Recognition of an OmpA family protein by a nanobody

A surface that mixes hydrophobic and charged groups makes competing demands on a binder, which must cover the former closely without stripping the latter of water and leaving them unpaired. This site, on an OmpA family protein from Bacteroidota, poses that problem. A loop of mostly aromatic and aliphatic residues lies beside helices that present lysine, glutamate, serine and tyrosine.

The target sequence, which may be one domain of the protein, is: MFCCWIFFAAGFYTLLPESGPELSRLIKTMQENPSVEIRLEGHTENFGSKKEQMKLSKNRVKSVKKYLVEKGKIDEKRIDIIAYGGRYPISDGRTDEERAKNRRVEVRITKDK

The starting nanobody is: QVQLQESGGGLVQAGGSLRLSCAASGITGSILQMAWYRQTPGKQRERIAIITYLGMTYYVDSVKGRFTISRDDAKNTMYLQMNSLIPEDTAVYYCNLLLRKRRIFREFWGRGTQVTVSS

Numbering runs sequentially along each chain and follows no antibody convention. All structures here are models, and every effect on binding is a prediction drawn from them, not a measurement. Each round alters the baseline, the best design up to that point, and is compared with it.

Round 1. Ile50Phe in CDR2 and Phe105Tyr in CDR3 together underperform the baseline in silico. In the starting complex, the binder's Ile50 touches target Tyr13, and its Phe105 lies against target Ala9 and Leu16. One change adds bulk and the other brings a hydroxyl to a nonpolar patch. The variant cannot be placed reliably on the target, and the two effects cannot be separated. Neither change is kept.

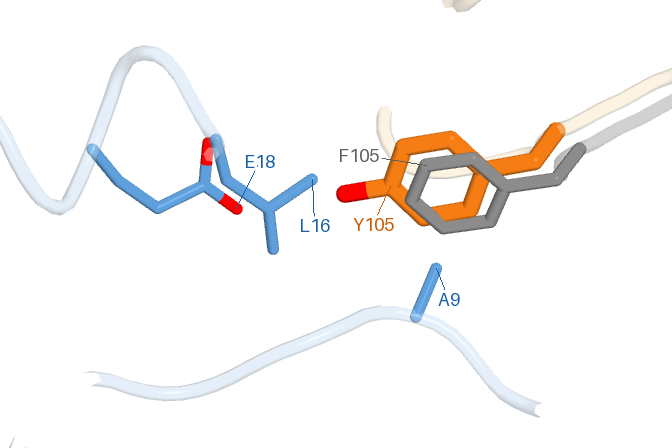
Phe105Tyr near target Ala9, Leu16 and Glu18, with the old side chain in gray, the new one in orange and target residues in blue. Here and below, any dashes link polar atoms that lie close in one sampled model; the text counts only contacts that most of the models share.

Round 2. Tyr53Ser in CDR2 is predicted to destabilize the complex. The tyrosine covers target Thr14 and Pro17 and forms a hydrogen bond with the backbone of Leu15. Serine retains a hydroxyl but lacks the ring and its reach. The variant's binding mode is uncertain, so lost ring contact is only a likely explanation. Tyr53 stays.

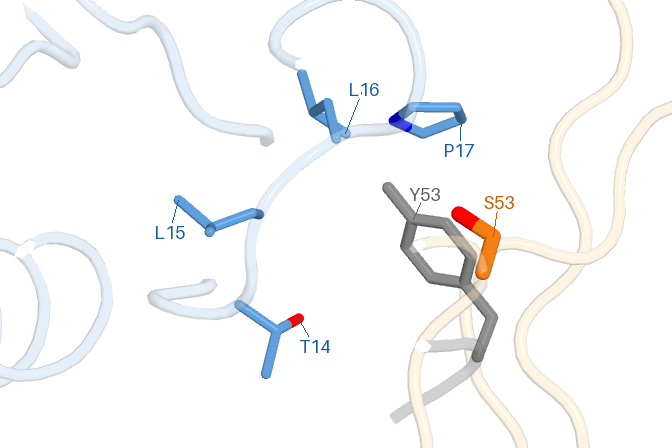
Tyr53Ser beside target Thr14, Leu15, Leu16 and Pro17.

Round 3. Leu98Val in CDR3 is expected to hurt binding and is dropped. Leucine rests against the ring of target Phe12. Valine is just as nonpolar in character but shorter, and it may fail to span the gap, although there is no dependable model of the variant to show this.

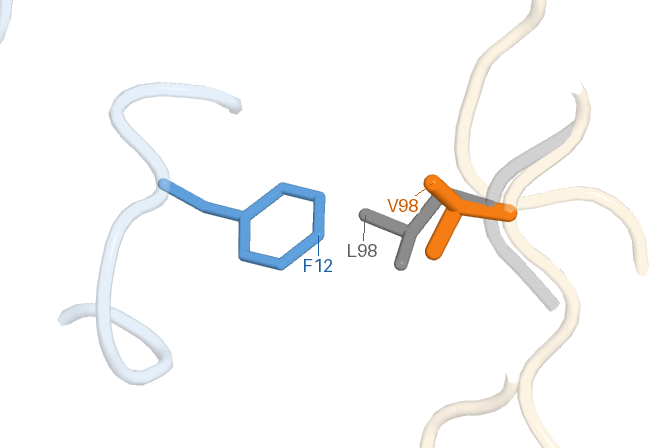
Leu98Val next to target Phe12.

Round 4. Gln33Tyr in CDR1 is predicted to be harmful. The glutamine does double duty, lying against target Phe12 while hydrogen bonding to Thr14. A rigid tyrosine probably cannot meet both needs from the same backbone position. Its contacts remain unresolved, and the baseline keeps Gln33.

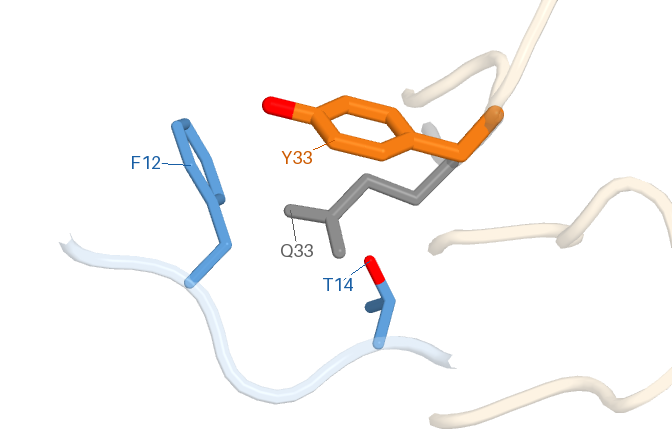
Gln33Tyr with target Phe12 and Thr14.

Round 5. With Arg100Phe in CDR3, the nanobody underperforms in silico. Arginine forms a salt bridge with target Glu18, whereas phenylalanine offers a carboxylate neither a charge nor a conventional hydrogen bond donor. Leaving Glu18 without a polar partner is a plausible cost, though the variant's position on the target is in doubt. The change is discarded.

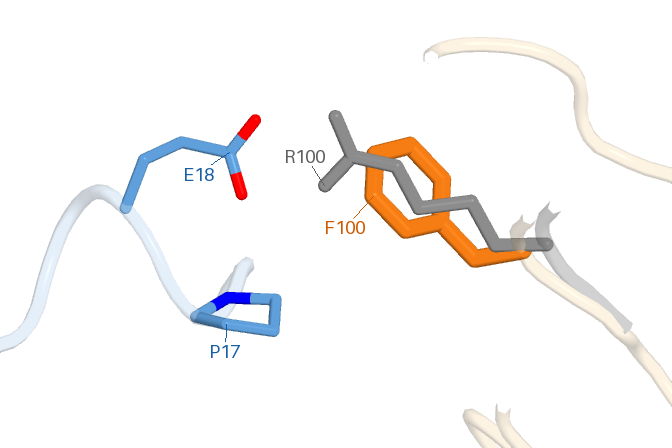
Arg100Phe laid onto the earlier design's pose, near target Pro17 and Glu18.

Round 6. Ile50Val is expected to hurt the interaction and is not adopted. It removes a single carbon from the side chain that meets target Tyr13. Even this small trim leaves the modeled complex poorly defined, which suggests that isoleucine's full length is useful here.

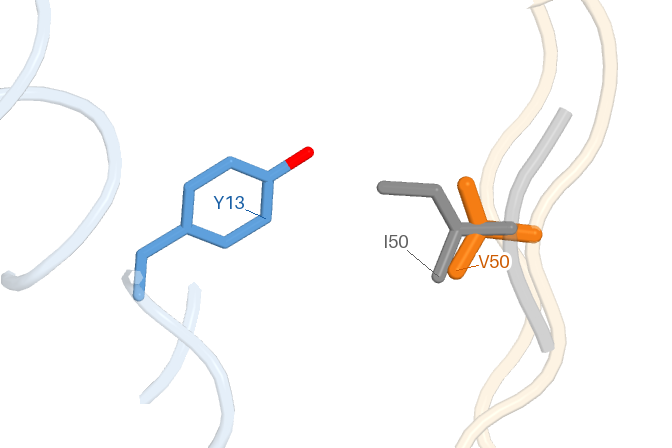
Ile50Val beside target Tyr13.

Round 7. Met56Val in CDR2 is predicted to destabilize the complex. Methionine extends along target Lys66 and Tyr67 on a helix, where the lysine's hydrocarbon stem and the tyrosine's ring both offer nonpolar surface. Valine, short and branched close to the backbone, may not reach them. No trustworthy arrangement emerges for the variant, and Met56 remains.

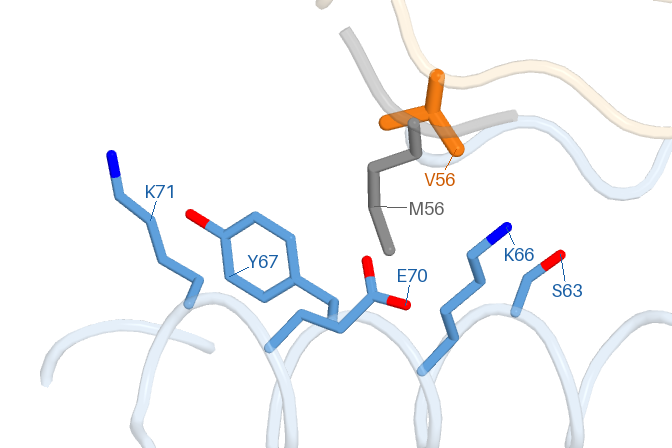
Met56Val facing target Ser63, Lys66, Tyr67, Glu70 and Lys71.

Round 8. The pairing of Tyr58Phe in CDR2 with Phe105Glu is predicted to be harmful. The binder's Tyr58 contacts target Tyr13, Ser63 and Lys66 and hydrogen bonds to Ser63, a bond that phenylalanine cannot make. Glutamate at 105 would put a charge against target Ala9 and Leu16. Either could be costly, but without a credible model of this complex the blame cannot be divided. Both are dropped.

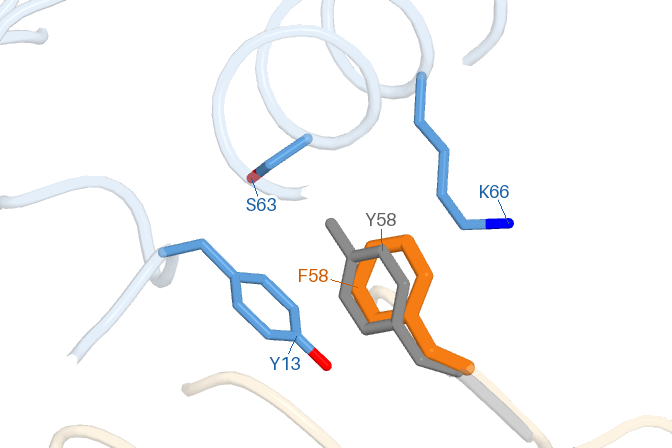
Tyr58Phe laid onto the earlier design's pose, with target Tyr13, Ser63 and Lys66.

Round 9. Leu98Phe underperforms the baseline in silico. An aromatic partner for target Phe12 is chemically reasonable, yet the variant settles into no convincing orientation. Taken with round 3, this suggests a space that suits leucine, with valine too short and phenylalanine too large or too flat. Leu98 is retained.

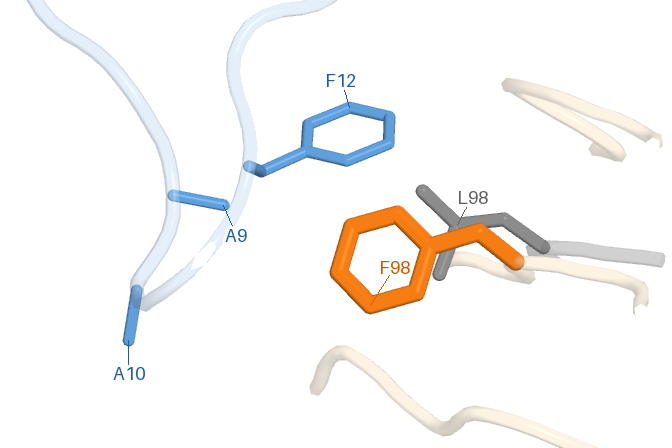
Leu98Phe near target Ala9, Ala10 and Phe12.

Round 10. Arg100Gln and Glu107Gln, both in CDR3, are together expected to help binding. The salt bridge to target Glu18 becomes a hydrogen bond from Gln100, so the carboxylate still has a polar partner, as it would not with phenylalanine. Gln107 touches target Phe12 as the glutamate did, and a neutral amide may be cheaper to shield from water beside that ring. The gain belongs to the pair, since neither change is tested alone, and both enter the baseline.

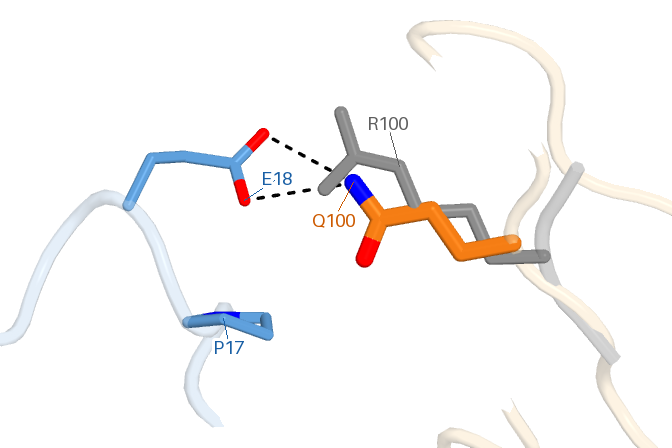
Arg100Gln beside target Pro17 and Glu18.

Round 11. Thr52Leu with Tyr53Phe, adjacent changes in CDR2, is predicted to destabilize the complex severely. In the baseline both binder residues touch target Thr14, and Tyr53 also meets Pro17 and hydrogen bonds to the Leu15 backbone. Leucine may crowd the target loop, while phenylalanine gives up the hydroxyl. The variant cannot be located with confidence, so both explanations remain conjectures. The pair is rejected.

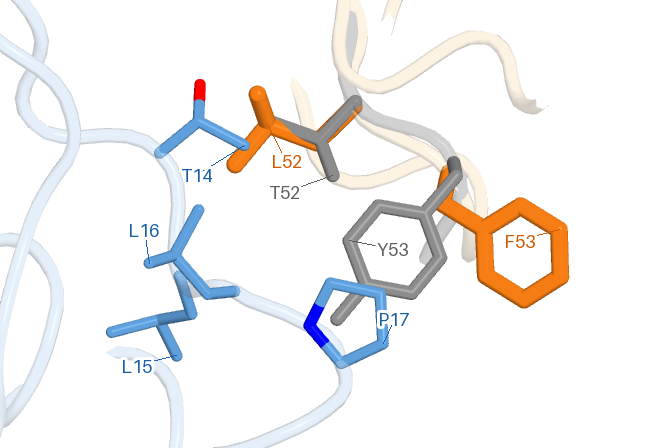
Thr52Leu and Tyr53Phe laid onto the earlier design's pose, along target Thr14 to Pro17.

Round 12. Leu32Val in CDR1 outperforms the baseline in silico by a wide margin. Leucine at this stage contacts target Thr14, Leu16 and Pro17, and valine keeps Leu16 and Pro17. Meanwhile CDR2 adjusts: the binder's Ile50 moves from target Tyr13 to Thr14, Leu54 gains Gly20, Met56 gains Lys71, and Tyr53 loses its hydrogen bond to the Leu15 backbone. The smaller side chain seems to let the nanobody seat itself differently, with a benefit that outweighs the lost bond. Val32 is carried forward.

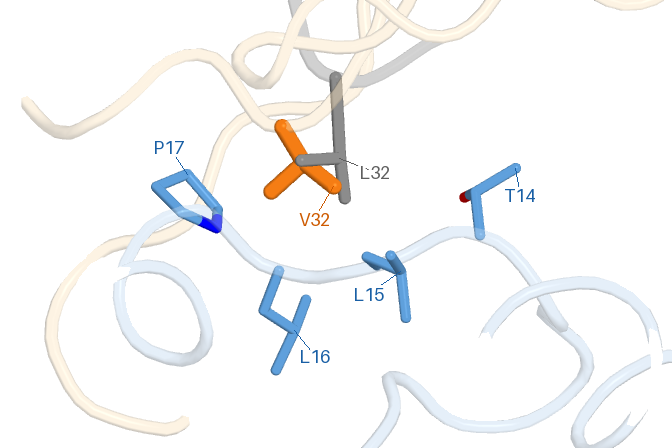
Leu32Val against target Thr14, Leu15, Leu16 and Pro17.

Round 13. Leu54Phe in CDR2 is predicted to be helpful and joins the baseline. Leucine touches target Leu15, Pro17, Gly20 and Tyr67. Phenylalanine preserves these contacts and adds Leu16, and its backbone regains a hydrogen bond to Lys71 that was present in the starting complex. Elsewhere, the binder's Val32 leaves target Pro17 and its Tyr58 leaves Thr14. Glycine's lack of a side chain plausibly makes room for the ring, which can then fill this hydrophobic hollow more completely.

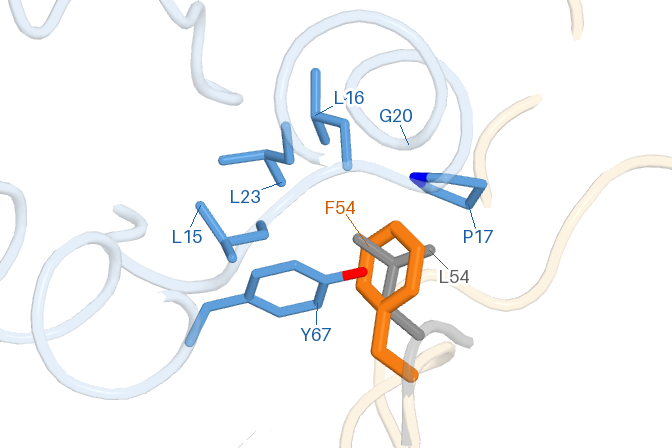
Leu54Phe among target Leu15, Leu16, Pro17, Gly20, Leu23 and Tyr67.

Round 14. Tyr53Phe, now on its own, is predicted to be harmless but brings no clear gain. Either ring lies against target Pro17, and the binder's Val32 recovers its contact with that proline. With the bond to Leu15 already gone, the hydroxyl appears dispensable. This does not prove Thr52Leu responsible in round 11, because that baseline still had the bond. Tyr53 stays.

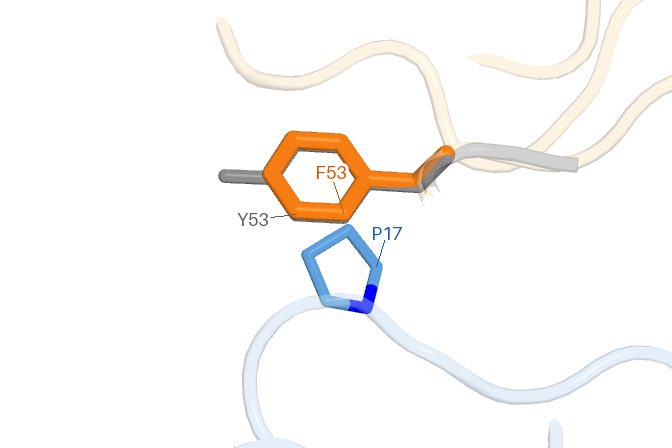
Tyr53Phe against target Pro17.

Round 15. Combining Tyr58Trp with Phe105Tyr is expected to hurt binding badly. Tyr58 contacts target Tyr13 and Lys66 and hydrogen bonds to Ser63, but tryptophan holds no lasting contact with the target. Tyr105 still meets Ala9 and Leu16. The binder's Val32 picks up target Thr14 and its Arg47 hydrogen bonds to Tyr13, evidently without compensating. The loss at 58 is the most visible damage, though the outcome reflects both changes, and neither is kept.

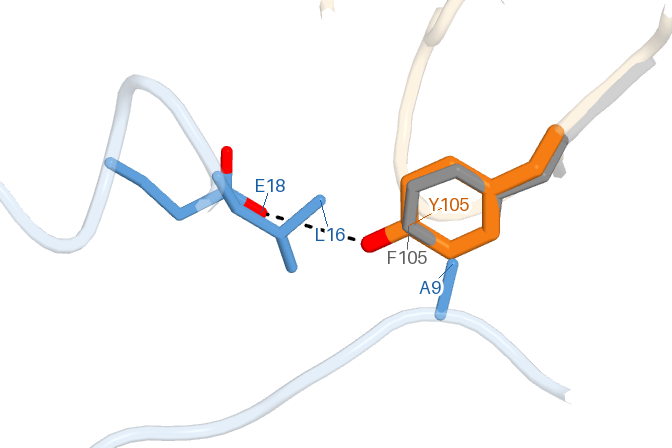
Phe105Tyr with target Ala9, Leu16 and Glu18.

Round 16. Met56Leu performs about the same as the baseline in silico. Leucine reproduces methionine's contacts with target Lys66, Tyr67, Glu70 and Lys71. Set beside the earlier valine result, this implies that the position needs nonpolar reach more than it needs sulfur. Met56 is retained.

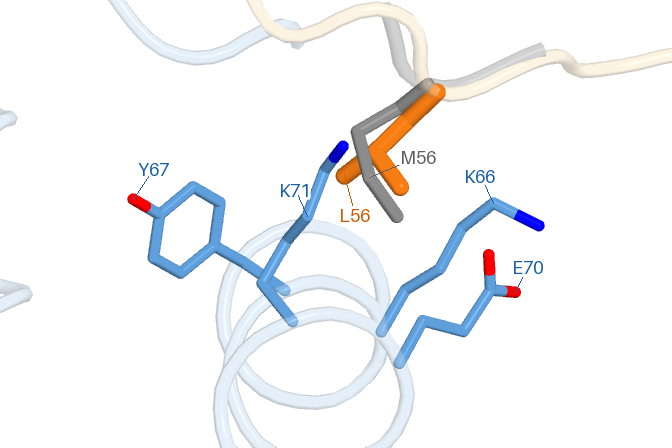
Met56Leu along target Lys66, Tyr67, Glu70 and Lys71.

Round 17. Tyr53Phe together with Phe105Tyr is predicted to be harmful. Phe53 stays against target Pro17, and Tyr105 keeps Ala9 and Leu16 while adding a hydrogen bond to Glu18. The binder's Arg103 also gains a salt bridge with target Glu97. Since Tyr53Phe alone is neutral on this baseline, Phe105Tyr is the likelier cause, but the contacts do not explain the decline. New polar bonds do not always repay the cost of displacing water. Both changes are dropped.

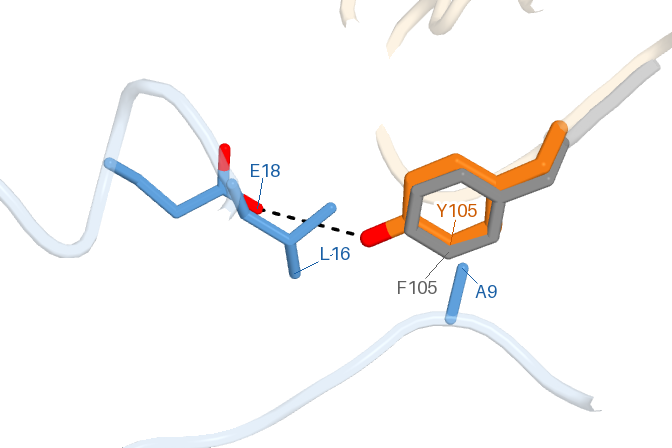
Phe105Tyr shown with target Ala9, Leu16 and Glu18.

The best design overall is the baseline established in round 13, carrying Leu32Val, Leu54Phe, Arg100Gln and Glu107Gln. It far outperforms the starting nanobody in silico, and its interface is modeled with confidence.

Its sequence is: QVQLQESGGGLVQAGGSLRLSCAASGITGSIVQMAWYRQTPGKQRERIAIITYFGMTYYVDSVKGRFTISRDDAKNTMYLQMNSLIPEDTAVYYCNLLLQKRRIFRQFWGRGTQVTVSS

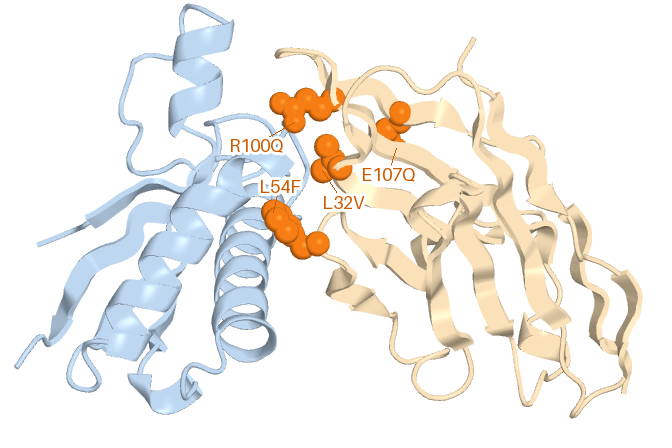
The whole final complex, with the target in pale blue, the binder in pale orange and the side chains that differ from the start as orange spheres.

The predictions favor a binder that covers the target's loop with carefully sized side chains. Around target Leu15 to Gly20, they favor a small valine at binder position 32, a ring at 53 against Pro17, and phenylalanine at 54 reaching toward Tyr67. Target Phe12 is served by the binder's Gln33, Leu98 and Gln107, target Thr14 by Gln33, Ile50 and Thr52, and target Ala9 and Leu16 by Phe105.

Along the helix from target Ser63 to Lys71, the favored binder has methionine or leucine at 56, tyrosine at 58 bonding to Ser63, and backbone hydrogen bonds from positions 57 and 54 to Lys66 and Lys71. Target Glu18 appears to want a polar partner at binder position 100, and glutamine suffices when accompanied by Gln107.

The predictions disfavor shortening binder positions 50, 53, 56 or 98 and placing aromatic rings at 33, 98 or 100. Replacements at 52, 58 and 105 also fare poorly, although they are seen only in combination with other changes. Throughout, the modeled interface appears to reward close fit more than added bulk or extra polar bonds.